# Nanobody recognition of a helical site on a DUF559 protein

A surface that mixes hydrophobic and charged side chains makes competing demands on a binder, which must cover the former without leaving the latter stranded from water or a polar partner. The site studied here, on a DUF559 domain-containing protein from *Phnomibacter ginsenosidimutans*, posed this problem across its helices and an adjoining basic loop. All structures were computed rather than measured, as was every judgment of whether a mutation strengthened, weakened or preserved binding.

Target sequence: MLHGTAPQIFEAAKQLRNEMTAAEQLLWQFLKLDRKGLKFRRQHAIGIYVADFYCHKAKLVIELDGSVHDNPEVAERDAVREKDLKEWGYTIIRFNNKEVFGNVESVVNEIRRITNEIIKSNHNNQ

Starting nanobody: QVQLQESGGGLVQPGGSLRLSCAASGDLSNLIGMGWYRQAPGHQRELVAVKFDDGSIIYTESVKGRFTISRDNARKMVYLQMNSLKPEDTAVYYCNAGLDPEWLGLLLIKSYWGQGTQVTVSS

Modelled complex:
């Protein structure tokens, strides 16, 4: 909720959300491609939290960071959220918007690599 | 392999217009989308606009309302109409095509880039 006491704070937050949405849309266009059974979901609920992207087979949460994380209040909430998700058995990886806008293929290829590594590790532990 | 050839760059005054064109050739099987990135001196390459095969379009926020991406799939062309140009739009503009070859085995997304075309917005 943006109840900024100054219009400049409200407009800055709106711009950051718009950038987050565009980066999420860009990354999703690649992640929605189901290759070798790696199925990703977006806006996936986990407890009281919503993951930007999620792969169930790997229990992998993918988060896109914006400049909003420079705000101490947001950073505190993100730290609590990350701790909860880790305690619940999820792996969390993060990419910033510049990485996505600058080279989305590299981001997708890294996500696919990590996902496969987790899945292979789970098989070896059975 | 895919080859991309840009054209249409140049020098223009603030408020002016340019139209960039990109011709693609080669095997476009499994094309995800085509678009434009730009890189100004001292900055990282950034997305400008992309049009995906499902018809969706993404623009970076700073160009919304001023730039329009379009595609001619039959001619394998992508265009960028740039209106109301500002000095901040000065950059080398690169055409991009993203492909997801289903038989690659390593799950690699493949991006192809053109050589770039210079756009300079100056008095």
């Amino acid at each position: 909720m943006l109840h900024g006491t100054a219009p400049q704070i409200f407009e800055a937050a709106k711009q950051l959300r718009n950038e987050m949405t565009a980066a999420e849309q860009l990354l999703w266009q690649f992640l929605k491609l189901d290759r070798k059974g790696l199925k990703f979901r977006r806006q996936h609920a986990i407890g009281i939290y919503v993951a930007d992207f999620y792969c169930h087979k790997a229990k992998l949460v993918i988060e896109l960071d914006g400049s909003v994380h420079d705000n101490p209040e947001v950073a505190e909430r993100d730290a609590v959220r990350e701790k909860d998700l880790k305690e619940w058995g999820y792996t969390i990886i993060r990419f910033n918007n510049k990485e996505v806008f600058g080279n989305v293929e590299s981001v997708v290829n890294e996500i696919r690599r990590i996902t496969n590594e987790i899945i292979k590790s789970n098989h070896n532990n059975q | 392999q895919v080859q991309l050839q840009e054209s249409g760059g140049g020098l223009v005054q603030p408020g002016g217009s340019l139209r960039l064109s990109c011709a693609a050739s080669g095997d476009l099987s499994n094309l995800i989308g085509m678009g434009w990135y730009r890189q100004a001196p001292g900055h990282q390459r950034e997305l400008v606009a992309v049009k995906f095969d499902d018809g969706s379009i993404i623009y970076t926020e700073s160009v919304k309302g001023r730039f329009t991406i379009s595609r001619d799939n039959a001619r394998k062309m992508v265009y960028l109409q740039m209106n109301s140009l500002k000095p901040e739009d000065t950059a080398v503009y690169y055409c991009n095509a993203g492909l997801d070859p289903e038989w690659l085995g390593l799950l690699l997304i493949k991006s192809y880039w053109g050589q770039g075309t210079q756009v300079t917005v100056s008095s």

Residues were numbered sequentially along each chain, without an antibody numbering scheme. In the starting model, the nanobody's CDR1, CDR2 and framework lay against the target's Gln25 to Leu33 and Phe101, while CDR3 reached the target's Arg35, Lys36 and the helix bearing Glu105 to Arg112. Each trial mutated the nanobody in the best design so far, termed the reference, and the mutations were carried forward only if predicted binding improved.

## CDR3 and the surroundings of the target's Phe30

Trial 1 combined histidine in place of Ile109 with glycine in place of Ser111, both in CDR3, and predicted binding was far weaker. Ile109 had rested against the target's Phe30, Glu105, Val108 and Arg112, and Ser111 had hydrogen-bonded to the target's Glu105. The variant could not be placed reliably on the target. Losing either the aliphatic side chain or the hydroxyl could have been responsible.

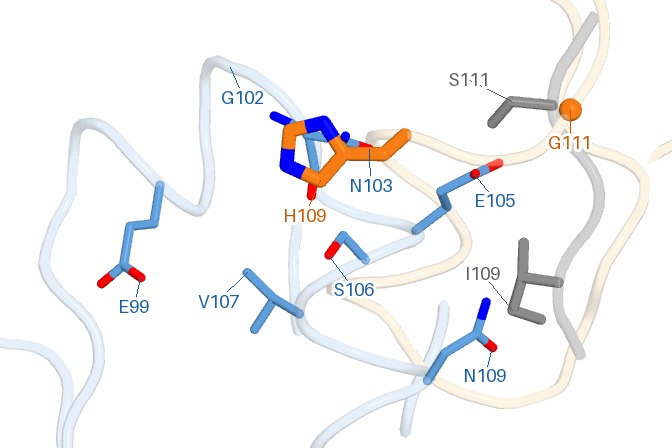
Histidine in place of Ile109 and glycine in place of Ser111, laid onto the earlier pose near the target's Glu105 and Asn109, with old side chains gray, new ones orange and target residues blue. In every panel, a dashed line is a polar contact in that particular model; some don't hold up in repeat predictions, and the text doesn't count them.

With serine in place of Phe52 in CDR2, trial 2 saw computed binding go down. The ring had covered the target's Leu26, Gln29 and Phe30, and without it no dependable binding mode emerged. Serine was probably too small and polar to shield this largely hydrophobic patch.

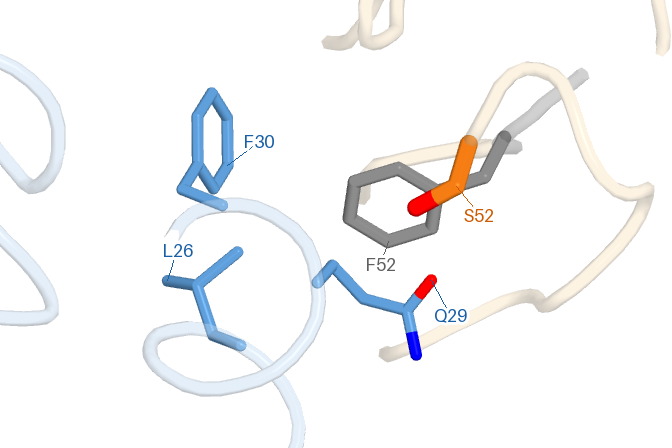
Serine in place of Phe52, with the target's Leu26, Gln29 and Phe30.

Trial 3 put valine in place of Leu107 and tyrosine in place of Leu108 in CDR3, leaving predicted binding about the same. Valine gave up leucine's packing against the target's Lys36 and Arg112 but kept the backbone hydrogen bond to that arginine. Tyrosine lay against the target's Asn109, as leucine had. The retained contacts may have sufficed, although opposing effects could also have cancelled.

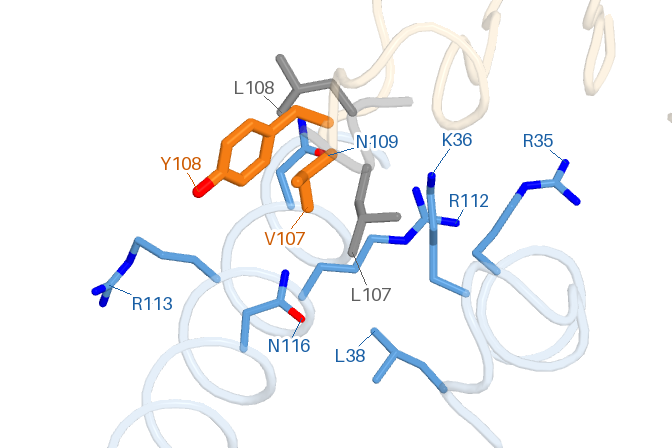
Valine in place of Leu107 and tyrosine in place of Leu108, with the target's Lys36, Asn109 and Arg112.

In trial 4, phenylalanine in place of Ile32 in CDR1 was computed to be highly unfavorable. Isoleucine had fitted against the target's Phe30 and Leu33, whereas the variant's position on the target was uncertain. Both side chains are hydrophobic, so the likelier difficulty was fitting a larger, rigid ring into the available space.

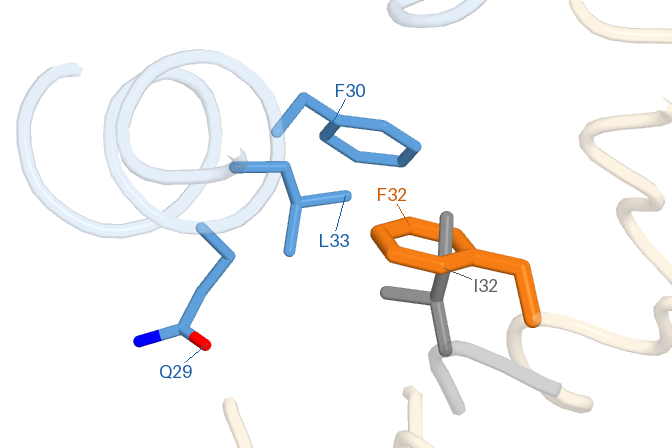
Phenylalanine in place of Ile32, with the target's Gln29, Phe30 and Leu33.

Lysine in place of Gly98 in CDR3, tested in trial 5, was predicted to improve binding, and the variant became the reference. Glycine had made no persistent contact. Lysine packed against the target's Phe30 and formed a salt bridge with its Glu105, so a hydrocarbon stem with a charged tip appeared well matched to this spot. The nanobody's Glu102 and Gly105 also gained, respectively, a salt bridge and a backbone hydrogen bond to the target's Lys36, although its Ile32 and Asp100 lost some packing.

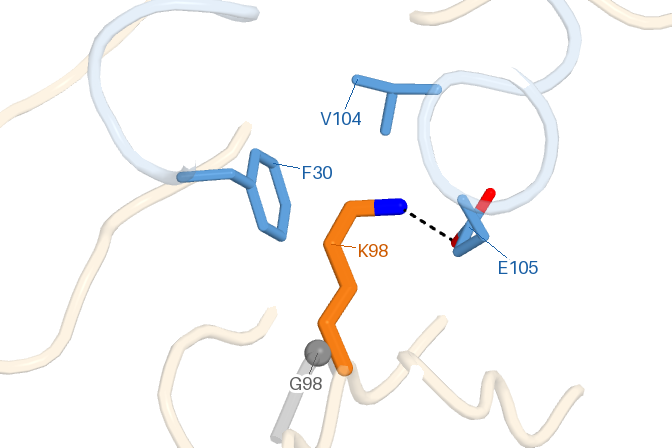
Lysine in place of Gly98, with the target's Phe30, Val104 and Glu105.

## CDR2 and the target's basic loop

Trial 6 paired leucine in place of Ile58 in CDR2 with threonine in place of Leu107, and predicted binding was weaker. Leucine touched the target's Gln25 and Leu26, just as isoleucine had. Threonine kept the backbone bond to the target's Arg112 but no longer packed against that residue, Arg35 or Lys36. The nanobody's Glu102 switched its salt bridge to the target's Arg35, and its Gly105 released the target's Lys36. The cost could not be assigned to either mutation alone.

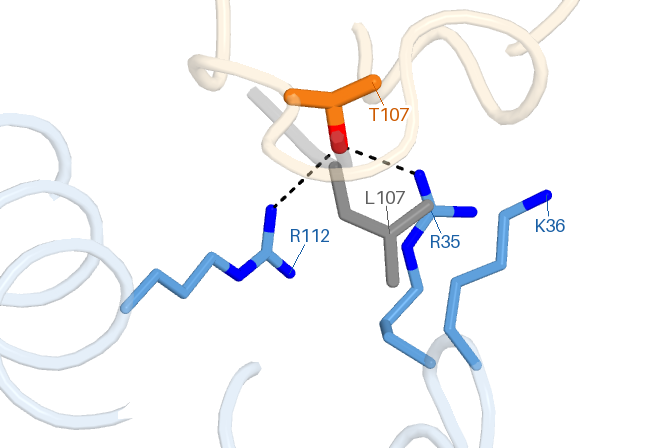
Threonine in place of Leu107, with the target's Arg35, Lys36 and Arg112.

In trial 7, leucine in place of Ile58 was joined by tyrosine in place of Gly105 in CDR3, a combination expected to reduce affinity. Tyrosine made no lasting contact, and the polar links from nanobody positions 102 and 105 to the target's Lys36 disappeared. Leu58 kept isoleucine's partners, but framework Leu47 lost its packing on the target's Leu26 and its backbone hydrogen bond to the target's Phe101. New packing by the nanobody's Ile32 and Lys98 apparently did not compensate.

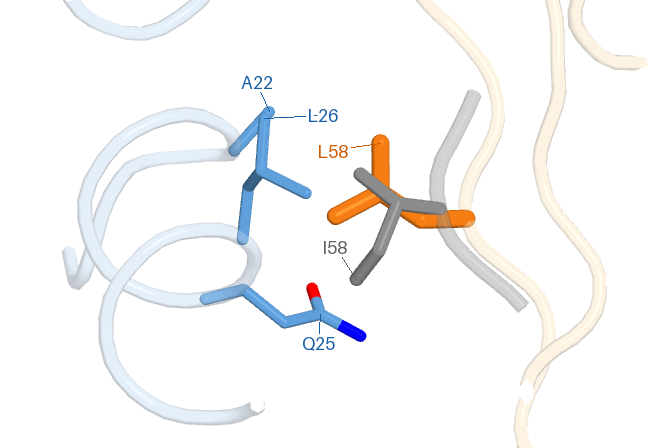
Leucine in place of Ile58, with the target's Ala22, Gln25 and Leu26.

Trial 8 introduced glutamine in place of Leu107, with essentially no change in computed binding. Glutamine still lay against the target's Arg35 and kept the backbone bond to its Arg112, while shedding the packing on Lys36 and Arg112. Since a backbone bond requires no particular side chain, it may explain why this position tolerated a polar residue.

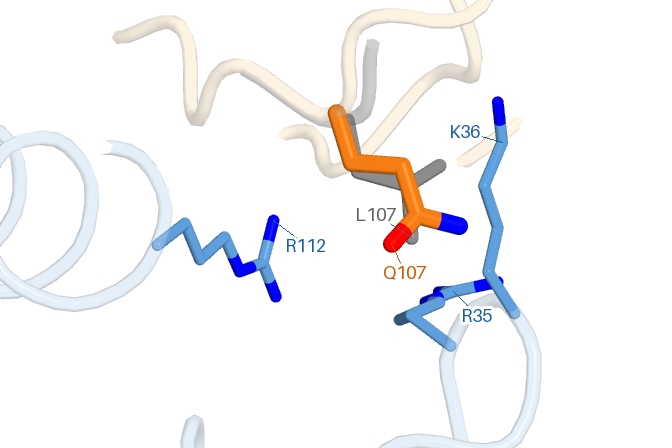
Glutamine in place of Leu107, with the target's Arg35, Lys36 and Arg112.

Leucine in place of Ile58 and phenylalanine in place of Tyr59, neighbors in CDR2, were together predicted to impair binding in trial 9. Tyrosine had only grazed the target's Ala22, and phenylalanine made no stable contact. Leu58 retained the target's Gln25 and Leu26, yet the nanobody's Leu47 lost the same contacts as in trial 7. Suspicion fell on the recurring leucine, though it had not been tested alone.

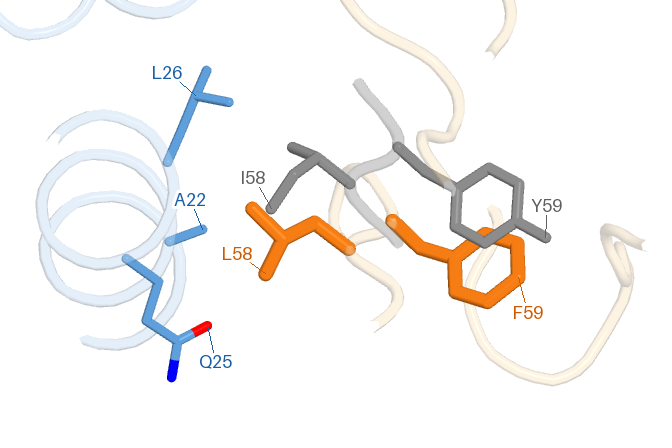
Leucine in place of Ile58 and phenylalanine in place of Tyr59, with the target's Ala22, Gln25 and Leu26.

Trial 10 placed arginine at the site of Phe52 and alanine at that of Ile58, and computed binding went down sharply. No trustworthy model of the complex was obtained. Both original side chains had covered the target's Leu26, so introducing a charge while removing nearby bulk plausibly left that hydrophobic surface without a suitable partner.

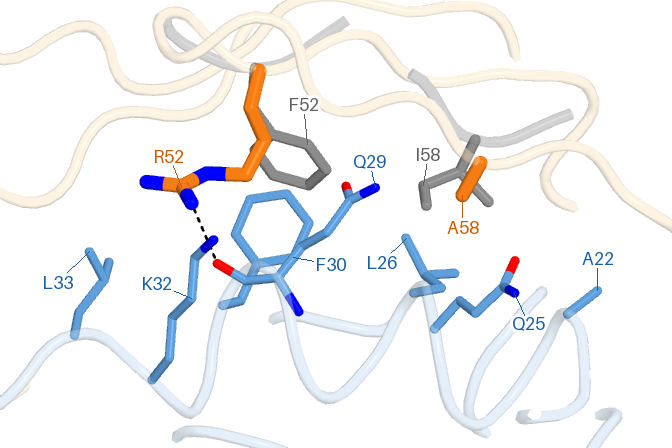
Arginine in place of Phe52 and alanine in place of Ile58, with the target's Gln25, Leu26, Gln29 and Phe30.

For trial 11, tyrosine in place of Phe52 with tryptophan in place of Leu107 was computed to be unfavorable. Tyrosine preserved the contacts of phenylalanine. Tryptophan kept the backbone bond to the target's Arg112 but packed only against its Arg35. The nanobody also lost its polar links to the target's Lys36 and its backbone bond to the target's Phe101. Either the added hydroxyl or the bulky indole might have disturbed the fit.

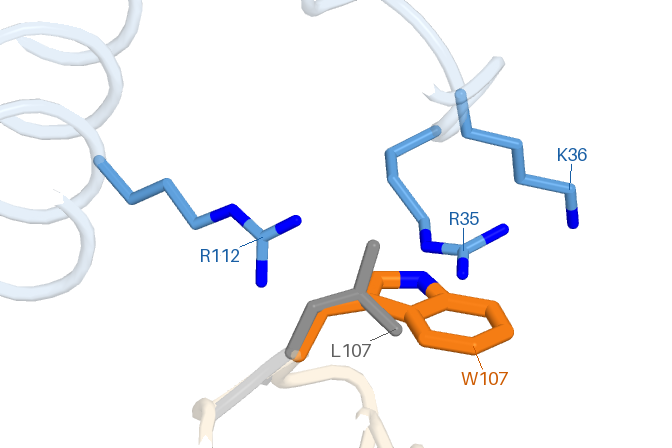
Tryptophan in place of Leu107, with the target's Arg35, Lys36 and Arg112.

Trial 12 used isoleucine in place of Leu106 and phenylalanine in place of Leu107; predicted binding was stronger, and both CDR3 mutations entered the reference. Position 106 made no sustained contact before or after. Phenylalanine lay against the target's Arg35 and Lys36 and kept the backbone bond to its Arg112, though not the packing there. Aromatic rings can pair well with long cationic side chains, but no new contact explained the gain, and neither mutation was isolated.

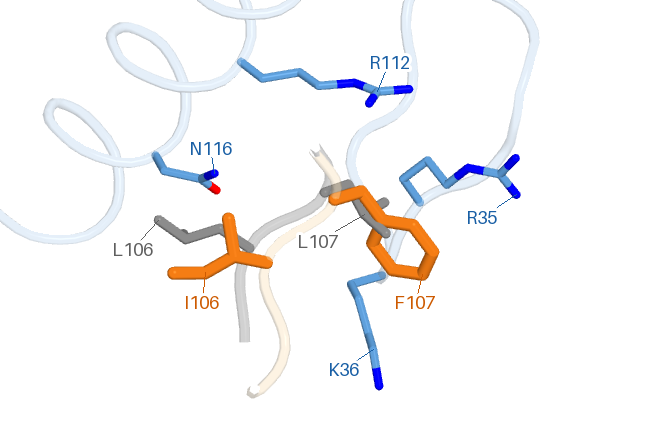
Isoleucine in place of Leu106 and phenylalanine in place of Leu107, with the target's Arg35, Lys36 and Arg112.

## The target's helical faces around Leu26 and Val104

Threonine in place of Ile58 was computed to be roughly neutral in trial 13. It stayed on the target's Leu26 and exchanged Gln25 for Ala22, while the nanobody's Ser56 gained packing on the target's Gln29. Threonine, like isoleucine, branches at the beta carbon, which suggested that shape mattered more here than hydrophobicity.

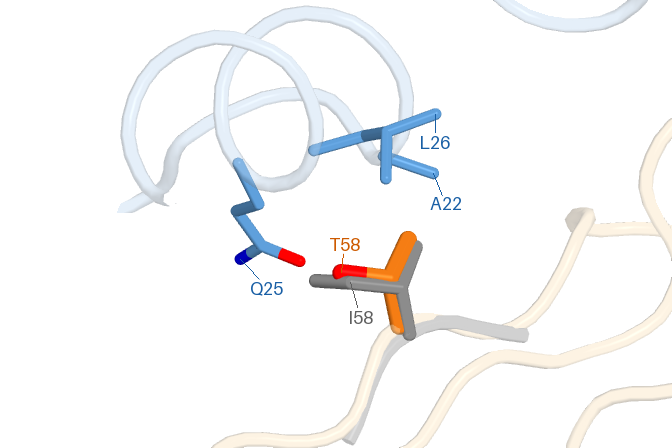
Threonine in place of Ile58, with the target's Ala22, Gln25 and Leu26.

In trial 14, valine in place of Ile58 together with phenylalanine in place of Lys98 was expected to enhance affinity, and this variant became the reference. Valine kept the contacts with the target's Gln25 and Leu26. Phenylalanine gave up the salt bridge to the target's Glu105 but packed against its Val104 as well as Phe30, and the nanobody's Ser56 gained a hydrogen bond to the target's Lys32. Broader hydrophobic coverage may have outweighed the ion pair, although valine could have contributed too.

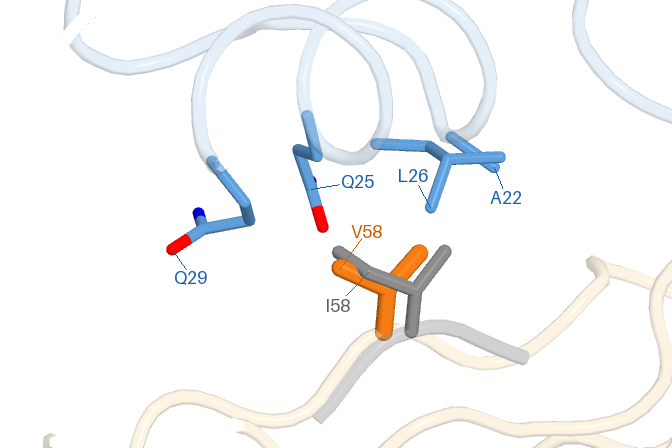
Valine in place of Ile58, with the target's Ala22, Gln25, Leu26 and Gln29.

Trial 15 tested leucine in place of Val58 by itself, and predicted binding was much weaker. Leucine still touched the target's Gln25 and Leu26, so its own contacts did not explain the result. Elsewhere, despite some gains, the nanobody lost its backbone bond to the target's Phe101, its salt bridge to Lys36 and the packing of its Phe107 on the target's Arg35. Leucine branches farther from the backbone and may have shifted how the nanobody sat, consistent with trials 6, 7 and 9.

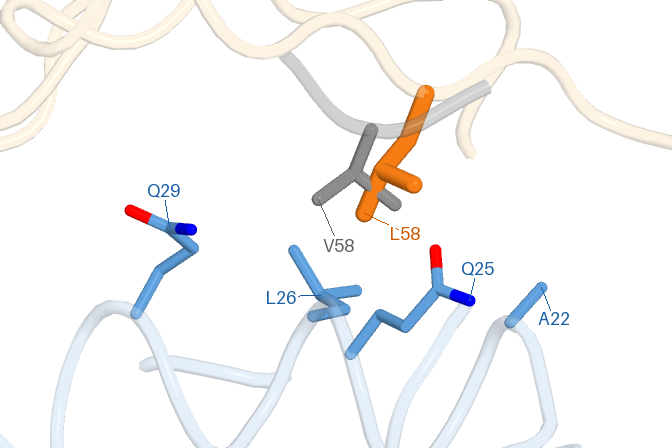
Leucine in place of Val58, with the target's Ala22, Gln25, Leu26 and Gln29.

With asparagine in place of Phe52 in trial 16, computed binding went down steeply. The amide hydrogen-bonded to the target's Gln29, but the ring's packing on Leu26, Gln29 and Phe30 was gone, and several CDR3 contacts rearranged. As with serine, a small polar group seemed a poor substitute for a broad nonpolar face.

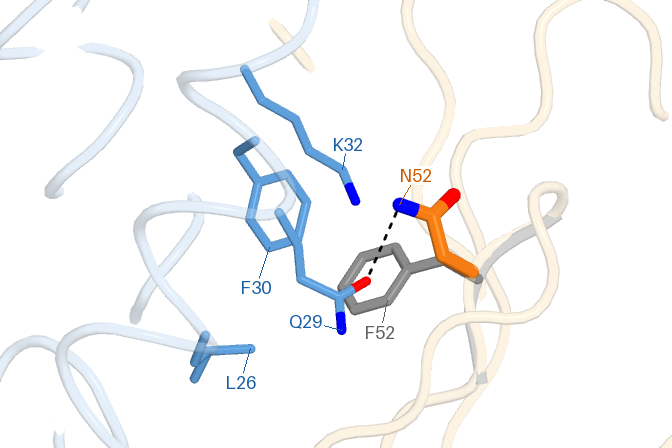
Asparagine in place of Phe52, with the target's Leu26, Gln29, Phe30 and Lys32.

Glutamate in place of Ile109 was predicted to impair binding severely in trial 17. It kept none of isoleucine's contacts, including the backbone bond to the target's Asn109, and the nanobody's Asp100 lost its salt bridge to the target's Arg112. A carboxylate was probably ill suited to a site formed partly by the target's hydrophobic Phe30 and Val108 and its like-charged Glu105.

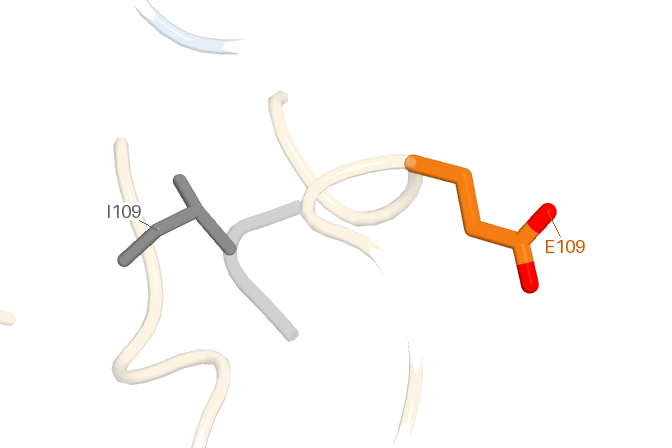
Glutamate in place of Ile109, with the earlier binder laid onto the new pose and no target residue close enough to be drawn.

Trial 18 put alanine in place of Phe98, which was expected to reduce affinity greatly. Alanine still touched the target's Phe30 but no longer reached its Val104, and the nanobody's polar links from Ser56 to the target's Lys32 and from Glu102 to its Lys36 lapsed. Together with the earlier gain on replacing glycine, this implied that the position benefited from a substantial side chain.

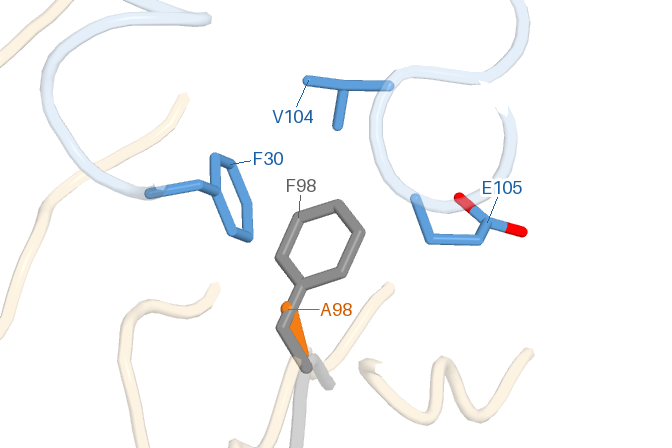
Alanine in place of Phe98, with the target's Phe30, Val104 and Glu105.

## The interface as a whole

The best design was that of trial 14, which carried Val58, Phe98, Ile106 and Phe107. Its predicted binding was far stronger than that of the starting nanobody, and its interface was modelled with confidence.

Final nanobody: QVQLQESGGGLVQPGGSLRLSCAASGDLSNLIGMGWYRQAPGHQRELVAVKFDDGSIVYTESVKGRFTISRDNARKMVYLQMNSLKPEDTAVYYCNAFLDPEWLGIFLIKSYWGQGTQVTVSS

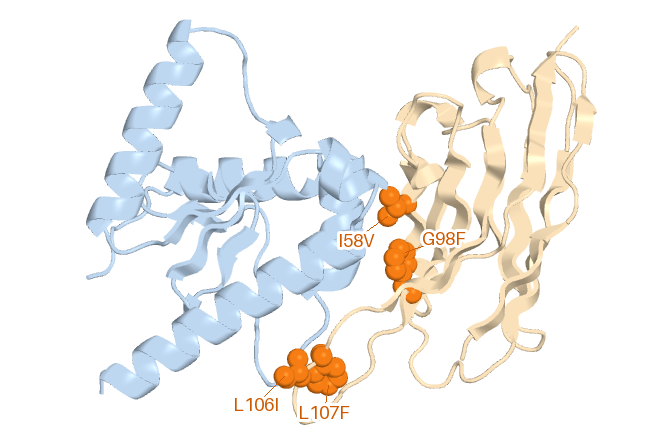
The final complex, with the target pale blue, the nanobody pale orange and the side chains that differ from the start as orange spheres.

The predictions favored a hydrophobic core gathered around the target's Phe30: phenylalanine at nanobody positions 52 and 98, and isoleucine at 32 and 109. Position 58, beside the target's Leu26, was best served by a beta-branched side chain. Position 107 accepted varied residues while keeping its backbone bond to the target's Arg112, with phenylalanine present in the best design. Around this core, the nanobody's acidic Asp54, Asp100 and Glu102 met the target's basic residues, and its Leu47 bonded through the backbone to the target's Phe101, although none of these nanobody residues was mutated. The computed outcomes argued against small polar residues at nanobody position 52, a negative charge at 109, an aromatic ring at 32, a very short side chain at 98 and leucine at 58.